Student: The target is a branched-chain amino acid aminotransferase from a Bacteroidota bacterium. Its site mixes greasy side chains with charged ones, so how does a binder cover the former while satisfying the latter?

The target reads: MENIDWKNLPFGYLKTDWNIRCYFRNGKWGELETSSSEYVNIHIAATGLHYGQEAFEGMKAFRGKDGKVRVFRWNENAERFRRSAAGIRMAEVPEEIFKEAVWKAIGMNERFIPPYGSDAALYVRPVMFGTGAEVGVKPAKEYLFIVFVTPVGRHI

The starting minibinder, 83 residues long, reads: MSEAVKEALREIGLTEEDVKNAKDVFAKREGDVYSLLLAMKDGYMRVTKDVATGEYAINILDMEGNTSKIDPKNAEEVKEYLR

In silico complex, binder last:
Amino acid sequence: MENIDWKNLPFGYLKTDWNIRCYFRNGKWGELETSSSEYVNIHIAATGLHYGQEAFEGMKAFRGKDGKVRVFRWNENAERFRRSAAGIRMAEVPEEIFKEAVWKAIGMNERFIPPYGSDAALYVRPVMFGTGAEVGVKPAKEYLFIVFVTPVGRHI
Amino acid sequence: MSEAVKEALREIGLTEEDVKNAKDVFAKREGDVYSLLLAMKDGYMRVTKDVATGEYAINILDMEGNTSKIDPKNAEEVKEYLR
């Protein structure tokens, strides 16, 4: 059931319950969507696939001794994520969308937040890539922003 | 409302009216454990029932990281937290 062996977490991805998605289309970000699927359906010419037009971040959610869940430096990661996107001419994720998606990804997967003292954390991966099909070397007009989470051990 | 959500509502002992205040409702089943995941204005709530044991749980995470766990005895106590 929910008896996760926090001391023997696998290297790599452990399936969680939900991921959070947000599409950029027609010059604007849409609503947050919640998915239970580990897969995306993208065009073979998507710039994120064949030209590497993507940005990502990494942060950890911890359950403290007081029981409170904290995300270390999430606002610095949000700013760095925007700079990374701008540097390769991607749409930028507004801070409020980033914050909402991160906390929703954590909250919808609360059962995967390791207990205090386990030396584990819930890894939070914001990632964005171009989904628009472009053959020439130019930025996509469409993007997909995803936040997924996975528990990780001490050295990750 | 998805069939998974309708099934979880039935098994937990709730109706659509009981979750009307949630912005979104999601469901998951793992064996004998039914879960409703509720996106609320100010946080996230996971309501679970293990139908093999009859045990309920509510786990809450607010937007500031505060957590709560409640062990309701029945569906009526669950409803009190959904109002």

Tutor: It lays its strands across a target helix bearing K104, M108, E110 and R111, reaching W18 on one side and V69 on the other. All structures and binding effects here come from computation, not measurement. Each candidate mutates the binder and is compared with the incumbent, the best design so far.

Student: Binder A27, in the first strand, only grazes target W18. How does A27F bind compared with the starting design?

Tutor: About equally, by prediction, so the incumbent stays. The ring also just brushes W18, apparently burying little extra surface.

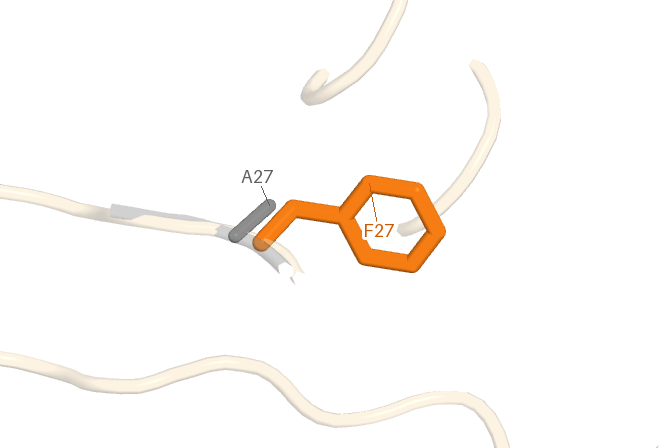
A27F, with the old side chain gray and the new one orange; target residues, blue in these close-ups, are too distant to appear here. In every panel, a dashed line is a polar contact in that particular model; the discussion ignores those that don't recur across predictions.

Student: Binder T67, in the fifth strand, hydrogen-bonds to the backbone of target G67. Does T67I leave binding unchanged?

Tutor: No, predicted binding goes down, and the candidate has no reliable placement. Isoleucine keeps threonine's branching but lacks its hydroxyl, so the lost hydrogen bond may be responsible.

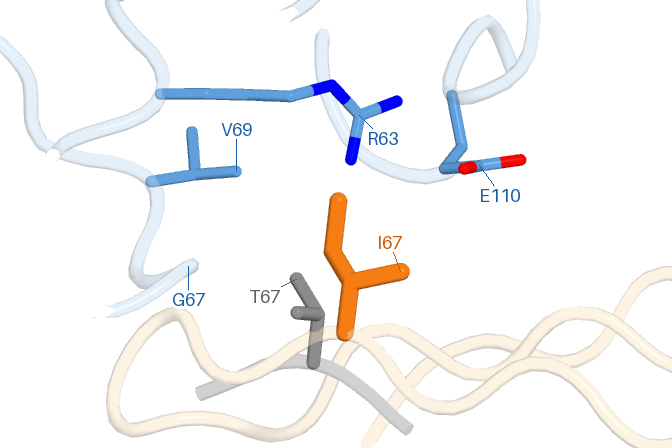
T67I with target R63, G67, V69 and E110.

Student: Binder F26, in the first strand, rests against target W18, T34 and M108. Does F26S cost anything?

Tutor: Yes, modelled binding weakens, and the docking becomes uncertain. Small, polar serine is probably a poor cover for this largely nonpolar patch.

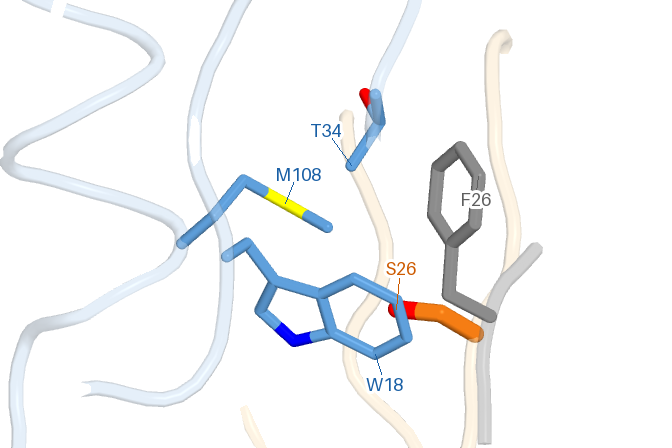
F26S with target W18, T34 and M108.

Student: Binder L38 has no consistent target contact, while L61, in the fourth strand, lies against target V69 and I106. What should L38F with L61M do?

Tutor: Probably strengthen binding, and this candidate becomes the incumbent. F38 finds no steady partner, but M61 keeps leucine's contacts and adds target W103 and G107. Flexible methionine plausibly fits this hydrophobic surface better, although the paired test cannot assign credit to either mutation.

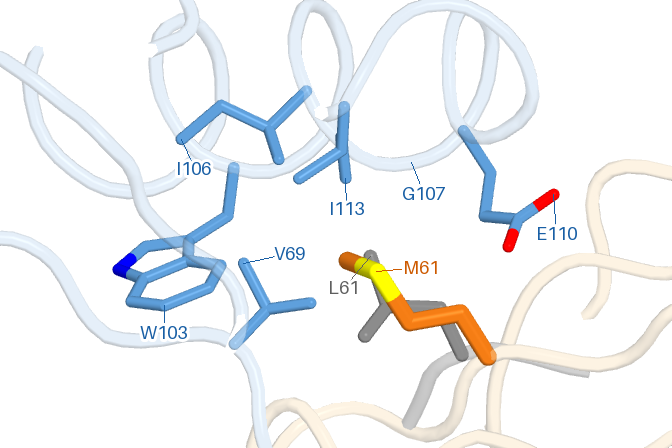
L61M with target V69, W103, I106, G107, E110 and I113.

Student: Binder E30 forms a salt bridge with target R111 but sits near the like-charged D17. Is E30L a stronger or weaker binder?

Tutor: Neither; it is predicted to be about on par, and E30 stays. Leucine merely skims target E2 and R111. Losing an attraction and a repulsion together may roughly cancel.

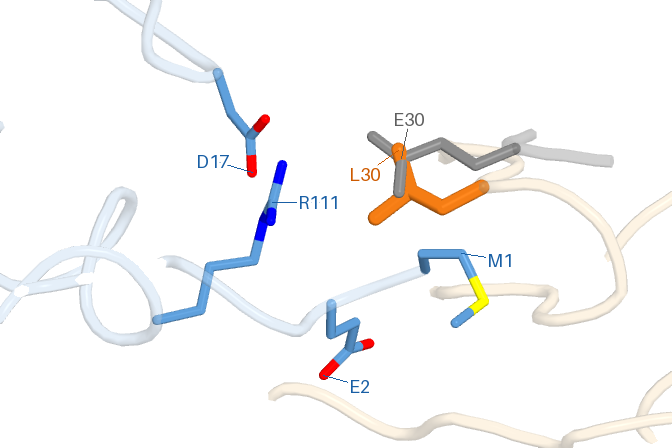
E30L with target M1, E2, D17 and R111.

Student: Take F26V with T67S, changing the ring on target W18, T34 and M108 and the threonine bonded to target G67. How does that compare?

Tutor: It is predicted to bind more weakly than the incumbent. V26 retains only W18, while S67 keeps the backbone bond and adds one to target R63. Elsewhere, binder D24 gains a hydrogen bond to target T34 and binder M63 meets target E100 and W103, but binder L37 leaves W18. This candidate alone cannot show which mutation hurts.

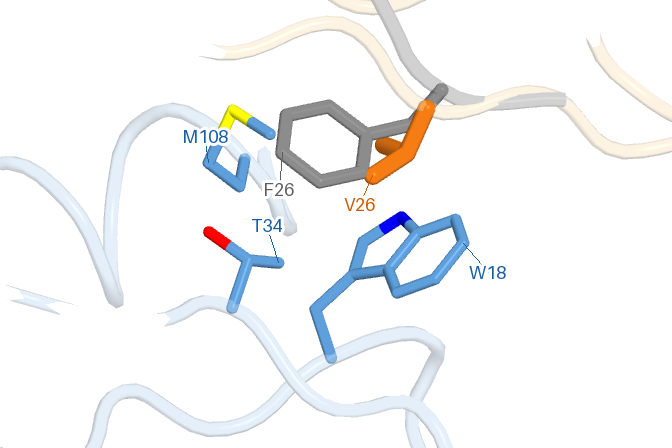
F26V with target W18, T34 and M108.

Student: Binder N59, in the fourth strand, lightly touches target E110. Does N59L leave binding as it is?

Tutor: No, predicted binding falls sharply, with no dependable pose. So faint a contact does not explain that, though leucine may sit poorly beside a charged group.

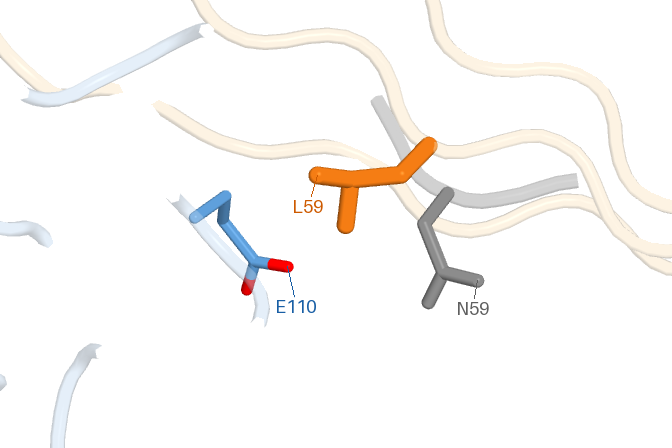
N59L with target E110.

Student: Binder Y44, in the third strand, lies over target K104, G107 and M108. Is there a price for Y44K?

Tutor: Yes, a large predicted loss, and no convincing complex emerges. A flat ring can nestle against a helix where glycine leaves room. Lysine probably loses that fit while bringing positive charge near K104.

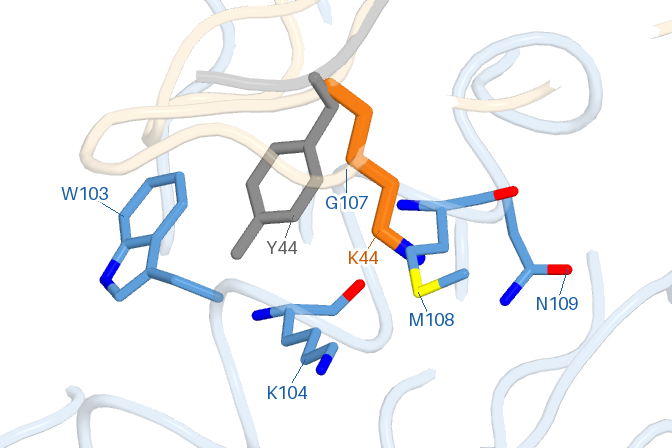
Y44K, laid onto the earlier design's pose, with target W103, K104, G107, M108 and N109.

Student: Binder R46, on that same strand, makes a salt bridge with target E110 and leans on R111. What would you expect from R46N?

Tutor: Much weaker predicted binding, with the arrangement left unresolved. Asparagine is short and neutral, so it likely supplies neither the charge pairing nor the packing.

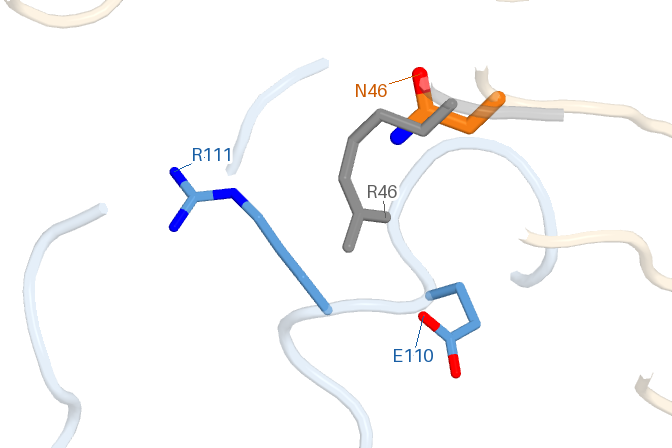
R46N with target E110 and R111.

Student: Back at binder A27, with its glancing contact to target W18, is A27K stronger or weaker?

Tutor: Weaker, in the prediction. Lysine still only grazes W18, so the contacts do not explain why it hurts where phenylalanine was neutral.

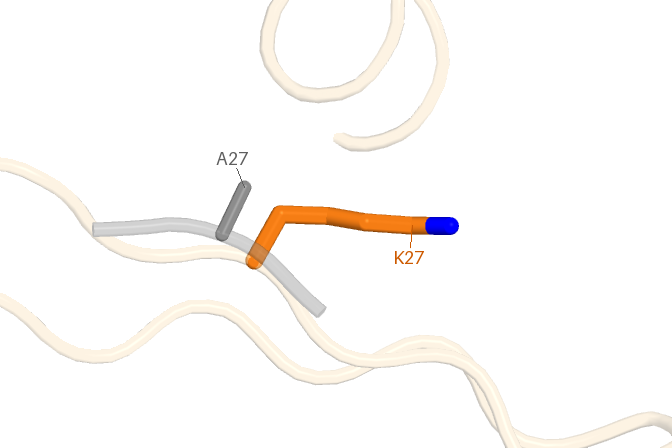
A27K, with no target residue close enough to draw.

Student: Binder R46 pairs with target E110, and loop residue E64 now just brushes target K68 and V69. How does R46K with E64Q compare?

Tutor: It is predicted to bind far more weakly and has no trustworthy placement. Lysine keeps the charge but lacks arginine's reach and flat, hydrogen-bonding tip. That may matter, but E64Q could also contribute.

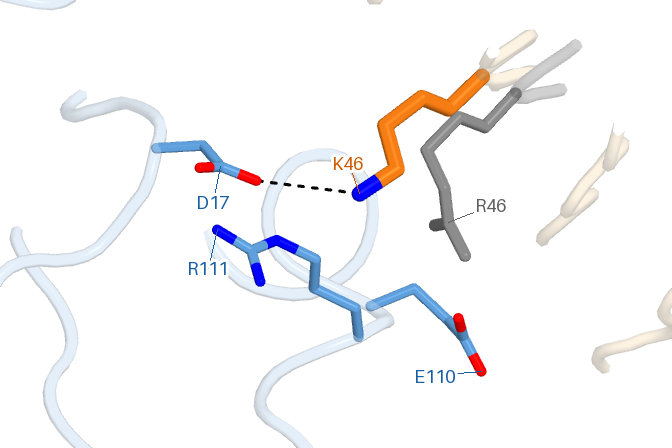
R46K with target D17, E110 and R111.

Student: Does F26V alone, replacing the ring against target W18, T34 and M108, leave binding unchanged?

Tutor: No, predicted binding goes up, making this the incumbent. V26 contacts W18 and T34. Binder D24 gains a hydrogen bond to T34, and binder Y44 reaches target W103 and bonds to the K104 backbone. An unfavorable approach between binder K28 and target K15 also disappears. Valine may let the sheet settle better while remaining hydrophobic, unlike serine. This points to T67S as the liability in the earlier pair, despite its extra hydrogen bond.

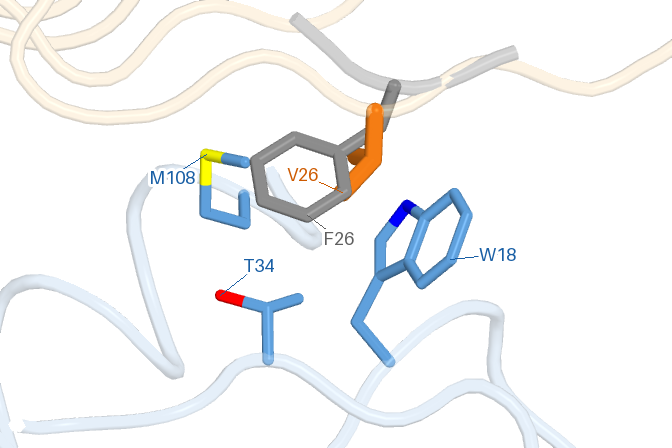
F26V with target W18, T34 and M108.

Student: Binder D24 bonds to target T34 and forms a salt bridge with K104, while binder R46 pairs with target E110. Do D24Q and R46W together cost anything?

Tutor: Yes, computed binding drops steeply, and no clear pose remains. Neither replacement can form a salt bridge, and tryptophan may crowd the helix. Their separate shares are unknown.

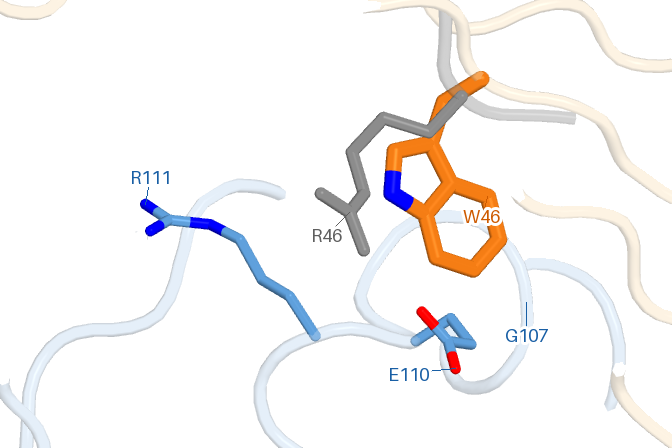
R46W, laid onto the earlier design's pose, with target G107, E110 and R111.

Student: Binder F38, in the second strand, now has marginal contact with target M108. What is F38Y likely to do?

Tutor: Probably weaken binding. Tyrosine makes no lasting target contact, so the interface offers little explanation. Its hydroxyl might disturb the binder's own packing.

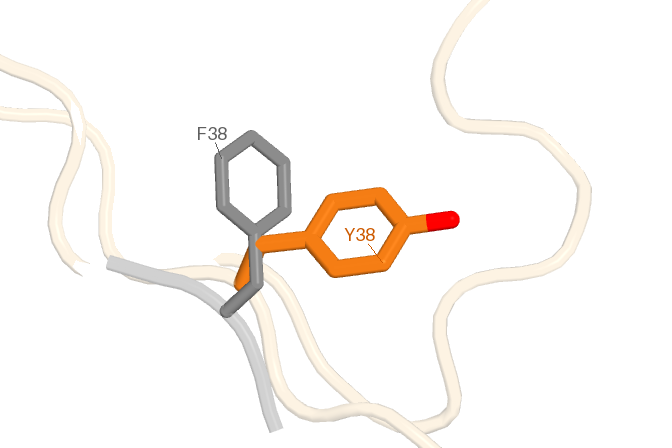
F38Y, with no target residue close enough to draw.

Student: Its neighbor L37 sits against target W18 and M108. Is L37F stronger or weaker than the incumbent?

Tutor: Much stronger, by prediction, and it takes over as incumbent. F37 keeps those partners and extends to target D17. The broader ring likely covers the tryptophan and methionine more fully, perhaps using room left by the smaller V26.

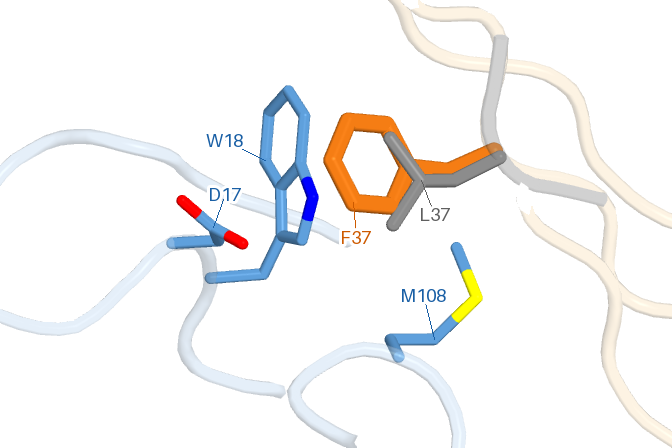
L37F with target D17, W18 and M108.

Student: Binder T67 still bonds to the backbone of target G67. How does T67E compare?

Tutor: Its modelled binding is weaker, so threonine stays. Glutamate gains a salt bridge with target R63 and touches V69, but gives up the backbone bond and approaches the negative E110. Binder N66 also loses contact with target K68. Given the isoleucine and serine candidates, this position seems to favor a hydroxyl and a branched shape together.

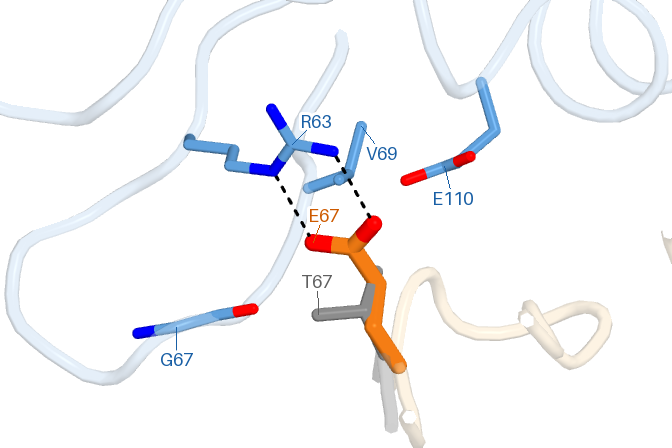
T67E with target R63, G67, V69 and E110.

Student: Which design is best overall?

Tutor: The one carrying F26V, L37F, L38F and L61M. It is predicted to bind far better than the start, with a confidently modelled interface.

Its sequence is: MSEAVKEALREIGLTEEDVKNAKDVVAKREGDVYSLFFAMKDGYMRVTKDVATGEYAINIMDMEGNTSKIDPKNAEEVKEYLR

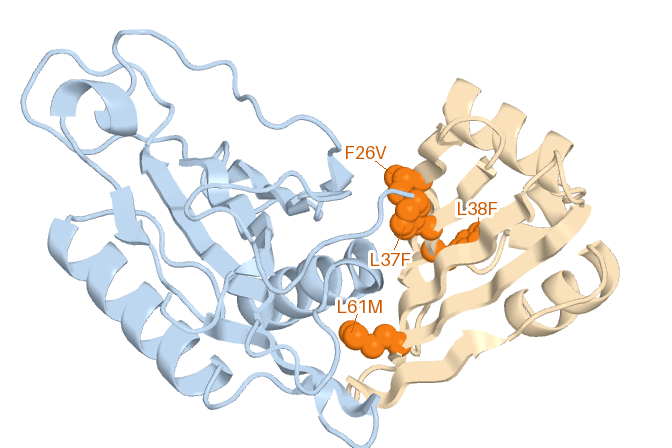
The final complex, with the target pale blue, the binder pale orange and the side chains that differ from the start as orange spheres.

Student: So what does this target want from a binder?

Tutor: The predictions favor well-fitted hydrophobic side chains bordered by specific polar contacts. Around target W18, T34 and M108, they prefer compact valine at binder position 26 and phenylalanine at 37. Binder Y44 covers the helix around target G107, and M61 lies against target V69, W103 and I106, though its benefit is seen only together with F38.

For polar contacts, they favor keeping binder R46 opposite target E110, and T67 bonded to the target backbone, near the backbone pairing of binder G65 with target V69. Binder D24 pairs with target K104, but is never tested alone. Position 30 tolerates leucine, and 27 tolerates phenylalanine.

They argue against serine at 26, lysine at 27 or 44, tyrosine at 38, leucine at 59, and every replacement tried at 46 or 67. An added salt bridge or hydrogen bond does not by itself mean tighter predicted binding.